A minibinder for a bacterial dUTP diphosphatase

A phenylalanine sits on a beta strand of the target, surrounded by side chains from the binder's first helix, a loop and its strands. The target is dUTP diphosphatase from Faecalibaculum rodentium, possibly just one domain of it, and the binder has 69 residues. Every structure and binding effect here is computed, not measured.

Target sequence: MEVQIKFYGDSDPMTLVCESLIAKDDGKTIAMGKKASREMLEEMLRMQADLDAVIIKGRGHSYDQLYGNNSYDRAILDELGELNHELKAEWCWWKSSQKPVVRERVLEEFVDVLHFSLSEALATDHVGACGGFNMASYIIDRCLEHVADKDCEVDQGTDVLDIIDWGKEKGPALVKAVKLMNWLGFTLEEVFNAYKAKNAVNFQRQREGY

Starting binder: GMTPQELAKLILDIVMDAVRKGKVNPKDEPIGEVNIIADNGDVITVPLNLQDPDLFQKILDGVEEAAKS

Folding the sequences together gives this model.
Amino acid sequence: MEVQIKFYGDSDPMTLVCESLIAKDDGKTIAMGKKASREMLEEMLRMQADLDAVIIKGRGHSYDQLYGNNSYDRAILDELGELNHELKAEWCWWKSSQKPVVRERVLEEFVDVLHFSLSEALATDHVGACGGFNMASYIIDRCLEHVADKDCEVDQGTDVLDIIDWGKEKGPALVKAVKLMNWLGFTLEEVFNAYKAKNAVNFQRQREGY
Amino acid sequence: GMTPQELAKLILDIVMDAVRKGKVNPKDEPIGEVNIIADNGDVITVPLNLQDPDLFQKILDGVEEAAKS
Repeated sequence: MEVQIKFYGDSDPMTLVCESLIAKDDGKTIAMGKKASREMLEEMLRMQADLDAVIIKGRGHSYDQLYGNNSYDRAILDELGELNHELKAEWCWWKSSQKPVVRERVLEEFVDVLHFSLSEALATDHVGACGGFNMASYIIDRCLEHVADKDCEVDQGTDVLDIIDWGKEKGPALVKAVKLMNWLGFTLEEVFNAYKAKNAVNFQRQREGY
Repeated sequence: GMTPQELAKLILDIVMDAVRKGKVNPKDEPIGEVNIIADNGDVITVPLNLQDPDLFQKILDGVEEAAKS
């Protein structure tokens, strides 16, 4: 089977070759066993939407502009660099003395990656949902496939370096962020609590006239 | 191997990556098309209307139909 994806106004179609398809016999029970995880993801999306309304619209920007200009990839790349910096004691070979990795600092920088990943999901929903397809629900379903996955082997190919090369892994940034969360060893609950705290600070700063 | 669901997800991921990179206007109807070419040479064409609430299901149905050939 061959799949050709053509965009009108672009002469370079993409071709996928799939030599075999298999029937998946696995049940779709993941959603029922993950109600709490779904609720946390949905709440973070609601909180991010409220923050985006203040920051993006208040500064004369739009989801259409930011989504179409690759702005989310640039913001996430920048934050991944800061996250990788907090991991420096694990990979920096040329210094004889290094501060150890500080888990709370790593979580703080990961939440900044998550912030833009949530905003990208909302922008994706805006682009796709104007007529009815719920991209946010689709993205949450994709995330839930990974949140309940207790097999760390799935996360070995999705470290900071794989995500820094954002072009190699296709798909929503929020799905990639959940895989990175697992690789870093954070639970969704820890991340949710850290996100809520950061979101409240960001709202307060906006109300104070920044 | 890949399941039909995994292939449909990959197709949509590629479409949305192109939109995010500013290669297409997401408000065009359609922004493009997906041609699913079965091993017997039959072609199923799915127009890429991002405003279509059934877009993912149409891609998945096309992949599943082409796989029956």

That phenylalanine is target F7. The binder's first strand pairs with the strand carrying it, while its first helix spans hydrophobic and charged patches nearby. Each candidate adds mutations to the working design, the best binder so far, and is compared with it.

Q: Binder M2, in the opening loop, makes a backbone hydrogen bond with target I22. Assume M2K is introduced. Is binding predicted to drop?

A: Yes, it is predicted to drop. The lysine keeps that bond and adds another to target S20, so the local contacts don't explain the loss.

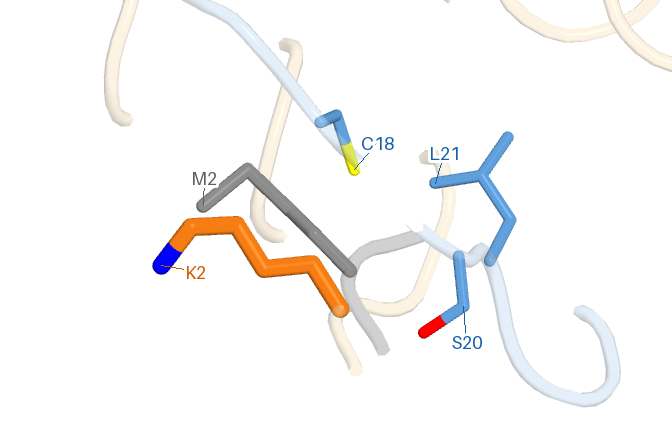
M2K near target C18, S20 and L21, with the old side chain gray, the new one orange and target residues blue. These views use one predicted model apiece and draw its polar contacts as dashes; a bond that most other predictions lack is treated as absent in the text.

Q: Binder R20, on the first helix, leans on target Y67 and forms salt bridges with target D73 and E120. Binder G32, in the first strand, grazes target K6, F7 and Y8. Would ordering R20Q+G32V give me a better predicted binder?

A: No, a far worse one, with no reliable placement on the target. Glutamine cannot form those salt bridges, and valine may crowd the strand pairing. Either could be responsible.

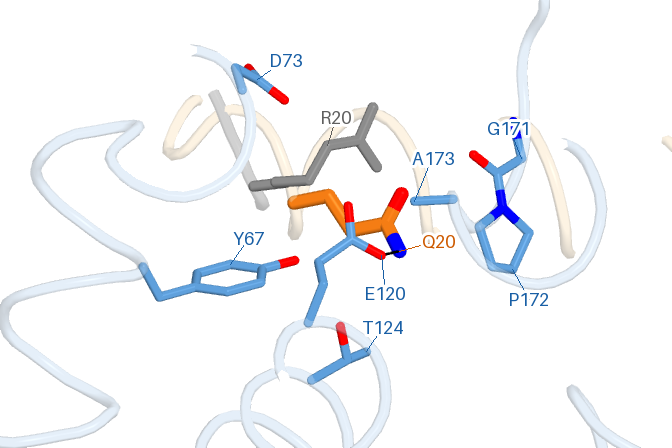
R20Q with target Y67, D73 and E120.

Q: Binder A18, on the first helix, and V24, in the following loop, both rest against target F7. What happens to predicted binding with A18I+V24A?

A: It gets weaker. Isoleucine still meets F7, but alanine loses it and only brushes target V127. Extra bulk on one side of the ring may not make up for a gap on another.

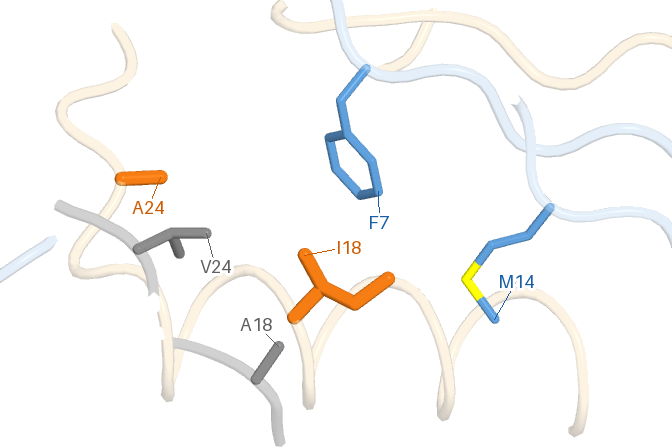
A18I+V24A with target F7 and M14.

Q: Binder V15, on the first helix, also contacts target F7, and loop residue Q51 touches target C130. Assume V15A+Q51L is introduced. Is binding predicted to drop?

A: Yes, sharply, and the modelled complex becomes uncertain. Shrinking valine could leave a cavity beside F7, though Q51L may share the blame.

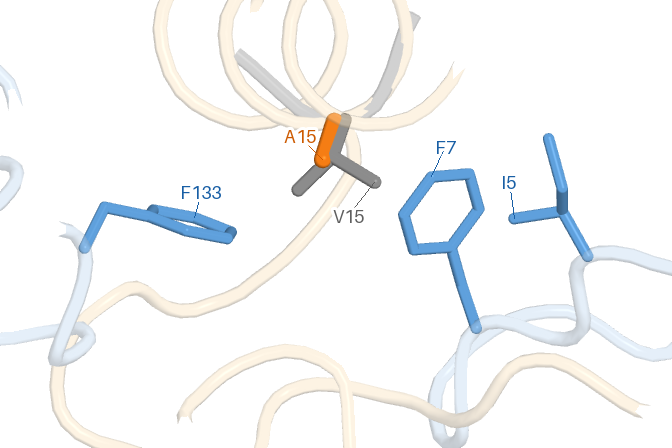
V15A with target I5, F7 and F133.

Q: Binder T3, just before the first helix, lies against target I22 and K24. Would ordering T3L give me a better predicted binder?

A: No, a worse one. Leucine touches the same residues. Threonine can cap the start of a helix with its hydroxyl and leucine cannot, which may be the cost.

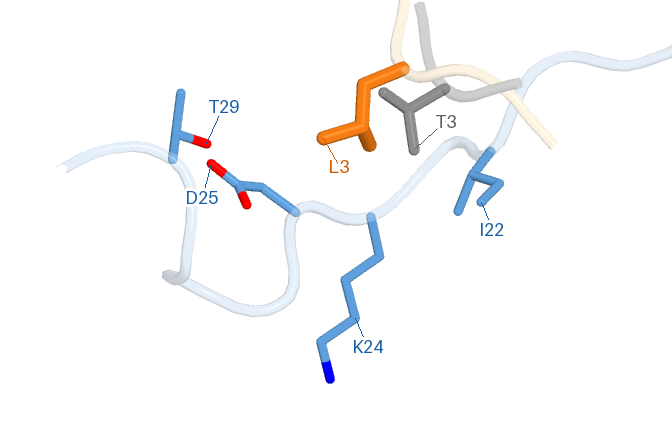
T3L with target I22 and K24.

Q: Binder D17, on the first helix, contacts target K170, and loop residue P30 contacts target Y8. What happens to predicted binding with D17Q+P30I?

A: It weakens. Both replacements only skim their partners. Losing a negative charge near lysine could hurt, as could losing proline's rigidity.

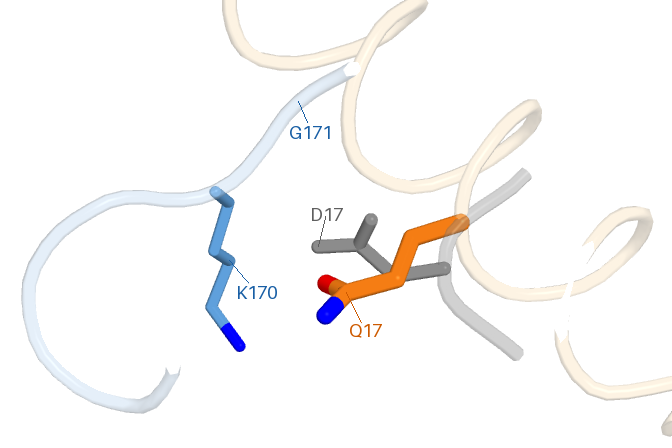
D17Q with target K170 and G171.

Q: Binder T3 touches target I22 and K24, while E6, on the first helix, hardly reaches that lysine. Assume T3S+E6D is introduced. Is binding predicted to drop?

A: No, it is predicted to rise, and this becomes the working design. Serine keeps the K24 contact and a hydroxyl for capping, and aspartate forms a salt bridge with K24. That bridge may help, though the mutations are not tested apart. Elsewhere, binder R20 loses its bridge to target E120.

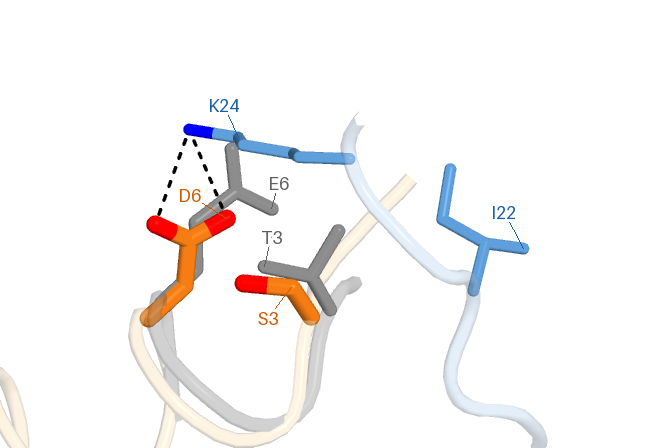
T3S+E6D with target I22 and K24.

Q: In the binder's first strand, E33 hydrogen-bonds to target K6 and Y8, and V34 lightly touches target V3, Q4 and I5. Would ordering E33D+V34M give me a better predicted binder?

A: No, a worse one. Aspartate keeps the bonds and methionine settles against V3, but binder N35 loses a hydrogen bond to target Q4. Both replacements favor strands less than the originals, which may loosen the pairing.

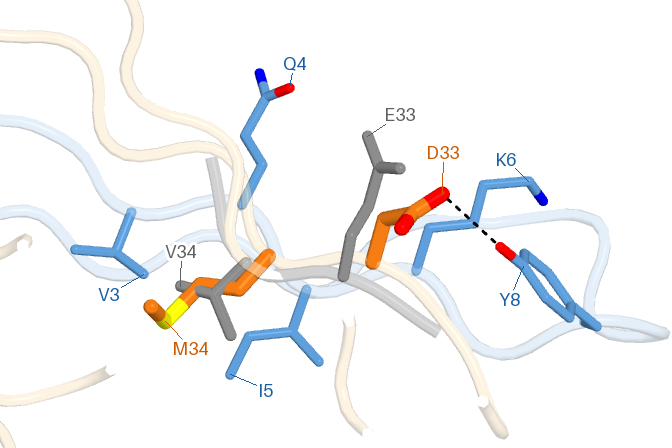
E33D+V34M with target V3, Q4, I5, K6 and Y8.

Q: Binder R20 now leans on target Y67 and bridges to target D73. What happens to predicted binding with R20K?

A: It improves, and the mutation joins the working design. Lysine keeps both partners, restores the salt bridge to target E120 and the backbone bond to target N70, and nestles against N70. Its slimmer tip seems to fit this acidic pocket better while retaining the charge that glutamine lacks.

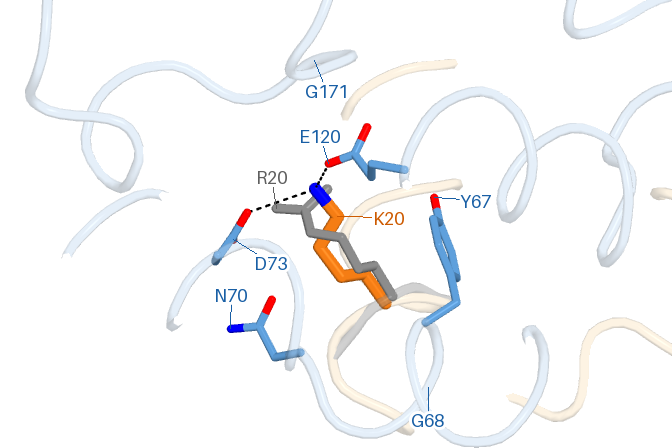
R20K with target Y67, N70, D73 and E120.

Q: Binder D13, on the first helix, forms a salt bridge with target R142 and touches target K170 and G171. Loop residue D52 has no lasting target contact. Assume D13A+D52I is introduced. Is binding predicted to drop?

A: Yes, by a lot. Alanine only grazes target Y138, isoleucine finds no steady partner, and the salt bridges from binder D6 and K9 vanish too. Losing the R142 bridge is the likeliest cause, but D52I could also disturb the binder's fold.

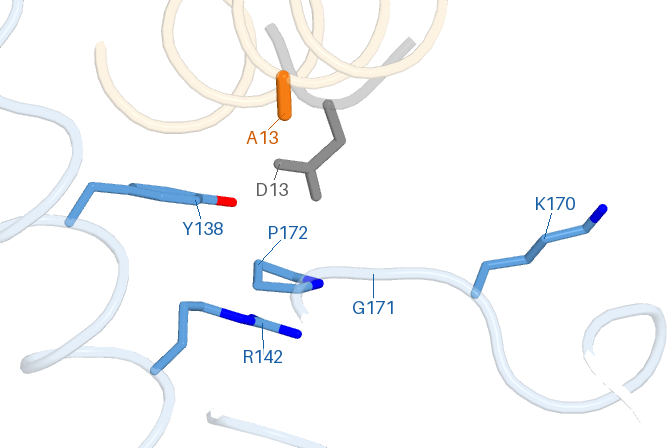
D13A with target Y138, R142, K170 and G171.

Q: On the binder's first helix, P4 contacts target L21, while K9 lies along target Y138 and R142 and bridges to target E145. Would ordering P4G+K9F give me a better predicted binder?

A: Yes, a better one, and both mutations carry forward. Glycine hardly touches L21, and binder L7 gains target C18. Phenylalanine gives up the salt bridge but keeps Y138 and R142. An aromatic ring may suit that pair better than a positive charge beside arginine, though P4G could also contribute.

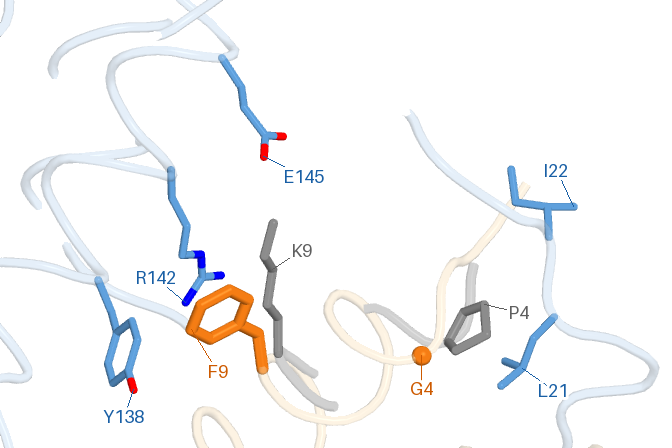
P4G+K9F with target L21, I22, Y138, R142 and E145.

Q: Binder D6 bridges to target K24 but also sits near the like-charged target E145. Strand residue I36 just brushes target M1, E2 and V3. What happens to predicted binding with D6Q+I36R?

A: It gets weaker. Glutamine has no stable contact, arginine remains marginal, and binder S3 loses K24 as well. The salt bridge may be worth more than the repulsion costs, although I36R clouds the comparison.

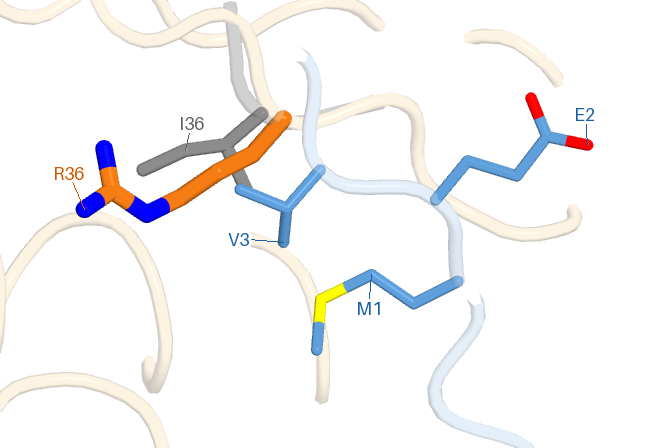
I36R with target M1, E2 and V3.

Q: Binder P53, in the loop before the second helix, skims target C130, G131 and F133. Assume P53Y is introduced. Is binding predicted to drop?

A: No, it is predicted to stay about level, so the working design stands. Tyrosine rests on target G132, a contact that apparently adds little.

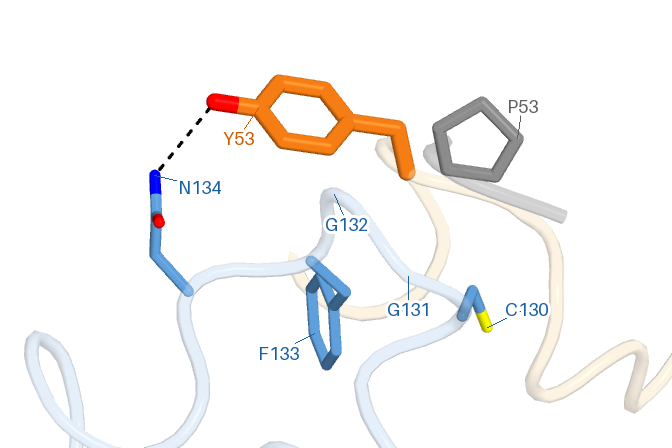
P53Y with target C130, G131, G132 and F133.

Q: Starting again from binder P53 and its light touch on that target loop, would ordering P53W give me a better predicted binder?

A: No, a much worse one. Tryptophan reaches target F133, but contacts shift along the binder's first helix: I11 loses target V3, and M16 trades target V127 for T124. The larger ring may push the binder out of position where tyrosine is tolerated.

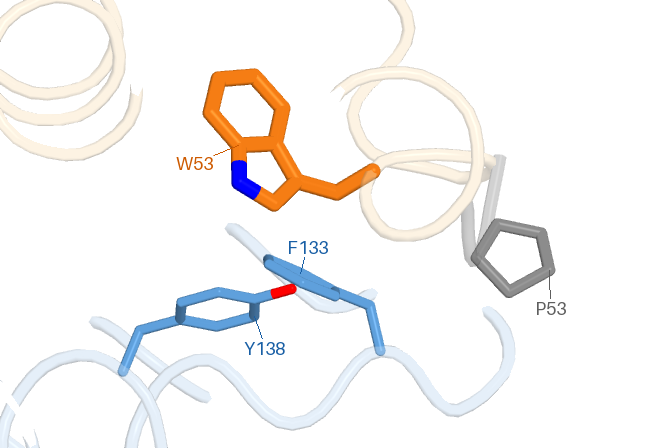
P53W with target F133 and Y138, the old binder overlaid on the new pose.

Q: Binder I14, on the first helix, sits against target I5, M14 and L16. Strand residue I31 contacts target F7 and makes a backbone bond with target Y8. What happens to predicted binding with I14L+I31A?

A: It gets much weaker. Leucine keeps the same partners, while alanine keeps the backbone bond but loses F7. Uncovering the ring is a plausible cause, though leucine's different shape may matter too.

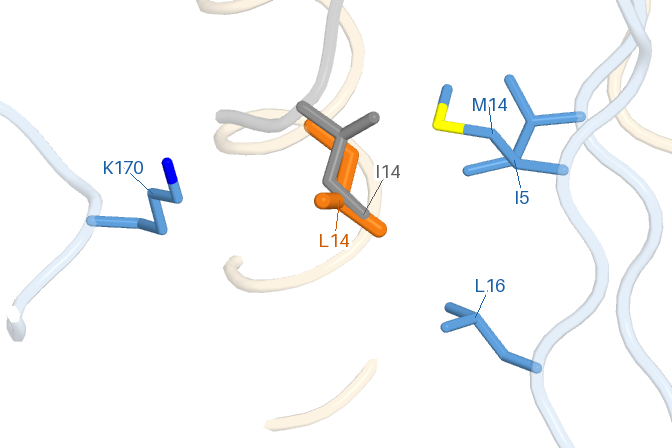
I14L with target I5, M14 and L16.

Q: Binder I11, on the first helix, fits against target V3 and I5, and strand residue E33 hydrogen-bonds to target K6 and Y8. Assume I11F+E33Q is introduced. Is binding predicted to drop?

A: Yes, steeply. Phenylalanine makes no consistent contact, perhaps because it is too large for the spot. Glutamine keeps the backbone bond to K6 but loses Y8. Either loss could matter.

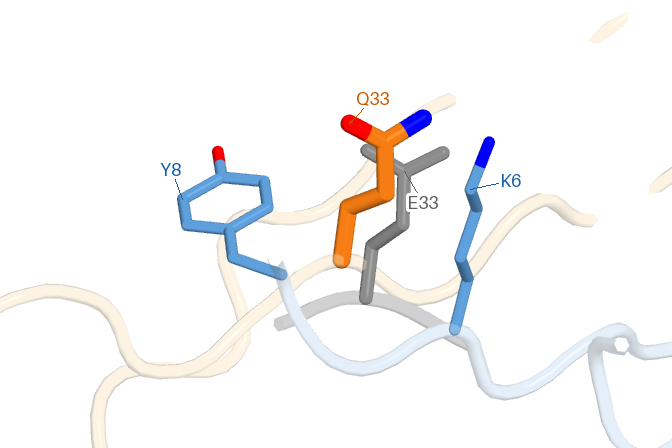
E33Q with target K6 and Y8.

The best design overall carries T3S+P4G+E6D+K9F+R20K. Its interface is confidently modelled, and it is predicted to bind far better than the starting binder.

Final binder: GMSGQDLAFLILDIVMDAVKKGKVNPKDEPIGEVNIIADNGDVITVPLNLQDPDLFQKILDGVEEAAKS

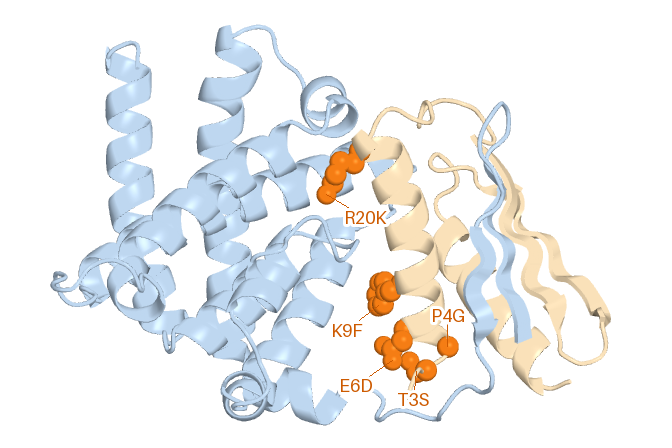
The final complex, with the target pale blue, the binder pale orange and the changed side chains as orange spheres.

So what does this target want? The predictions favor a snug aliphatic core, with binder V15, A18, V24, I31 and L48 around target F7, and binder I11 and I14 beside target I5. Alongside it, binder I31, E33, N35 and I37 pair backbones with the target strand, and E33 also holds target Y8.

Around that core, they favor lysine at binder position 20 for target D73 and E120, aspartate at 13 for target R142, and aspartate at 6 with serine at 3 near target K24. Phenylalanine at 9, accompanied by glycine at 4, suits target Y138 and R142.

The predictions argue against trimming side chains around target F7, neutralizing the charges at binder positions 6, 13 or 20, or enlarging position 11, though all those lessons come from paired mutations. Lysine at 2, leucine at 3 and tryptophan at 53 each lower predicted binding on their own.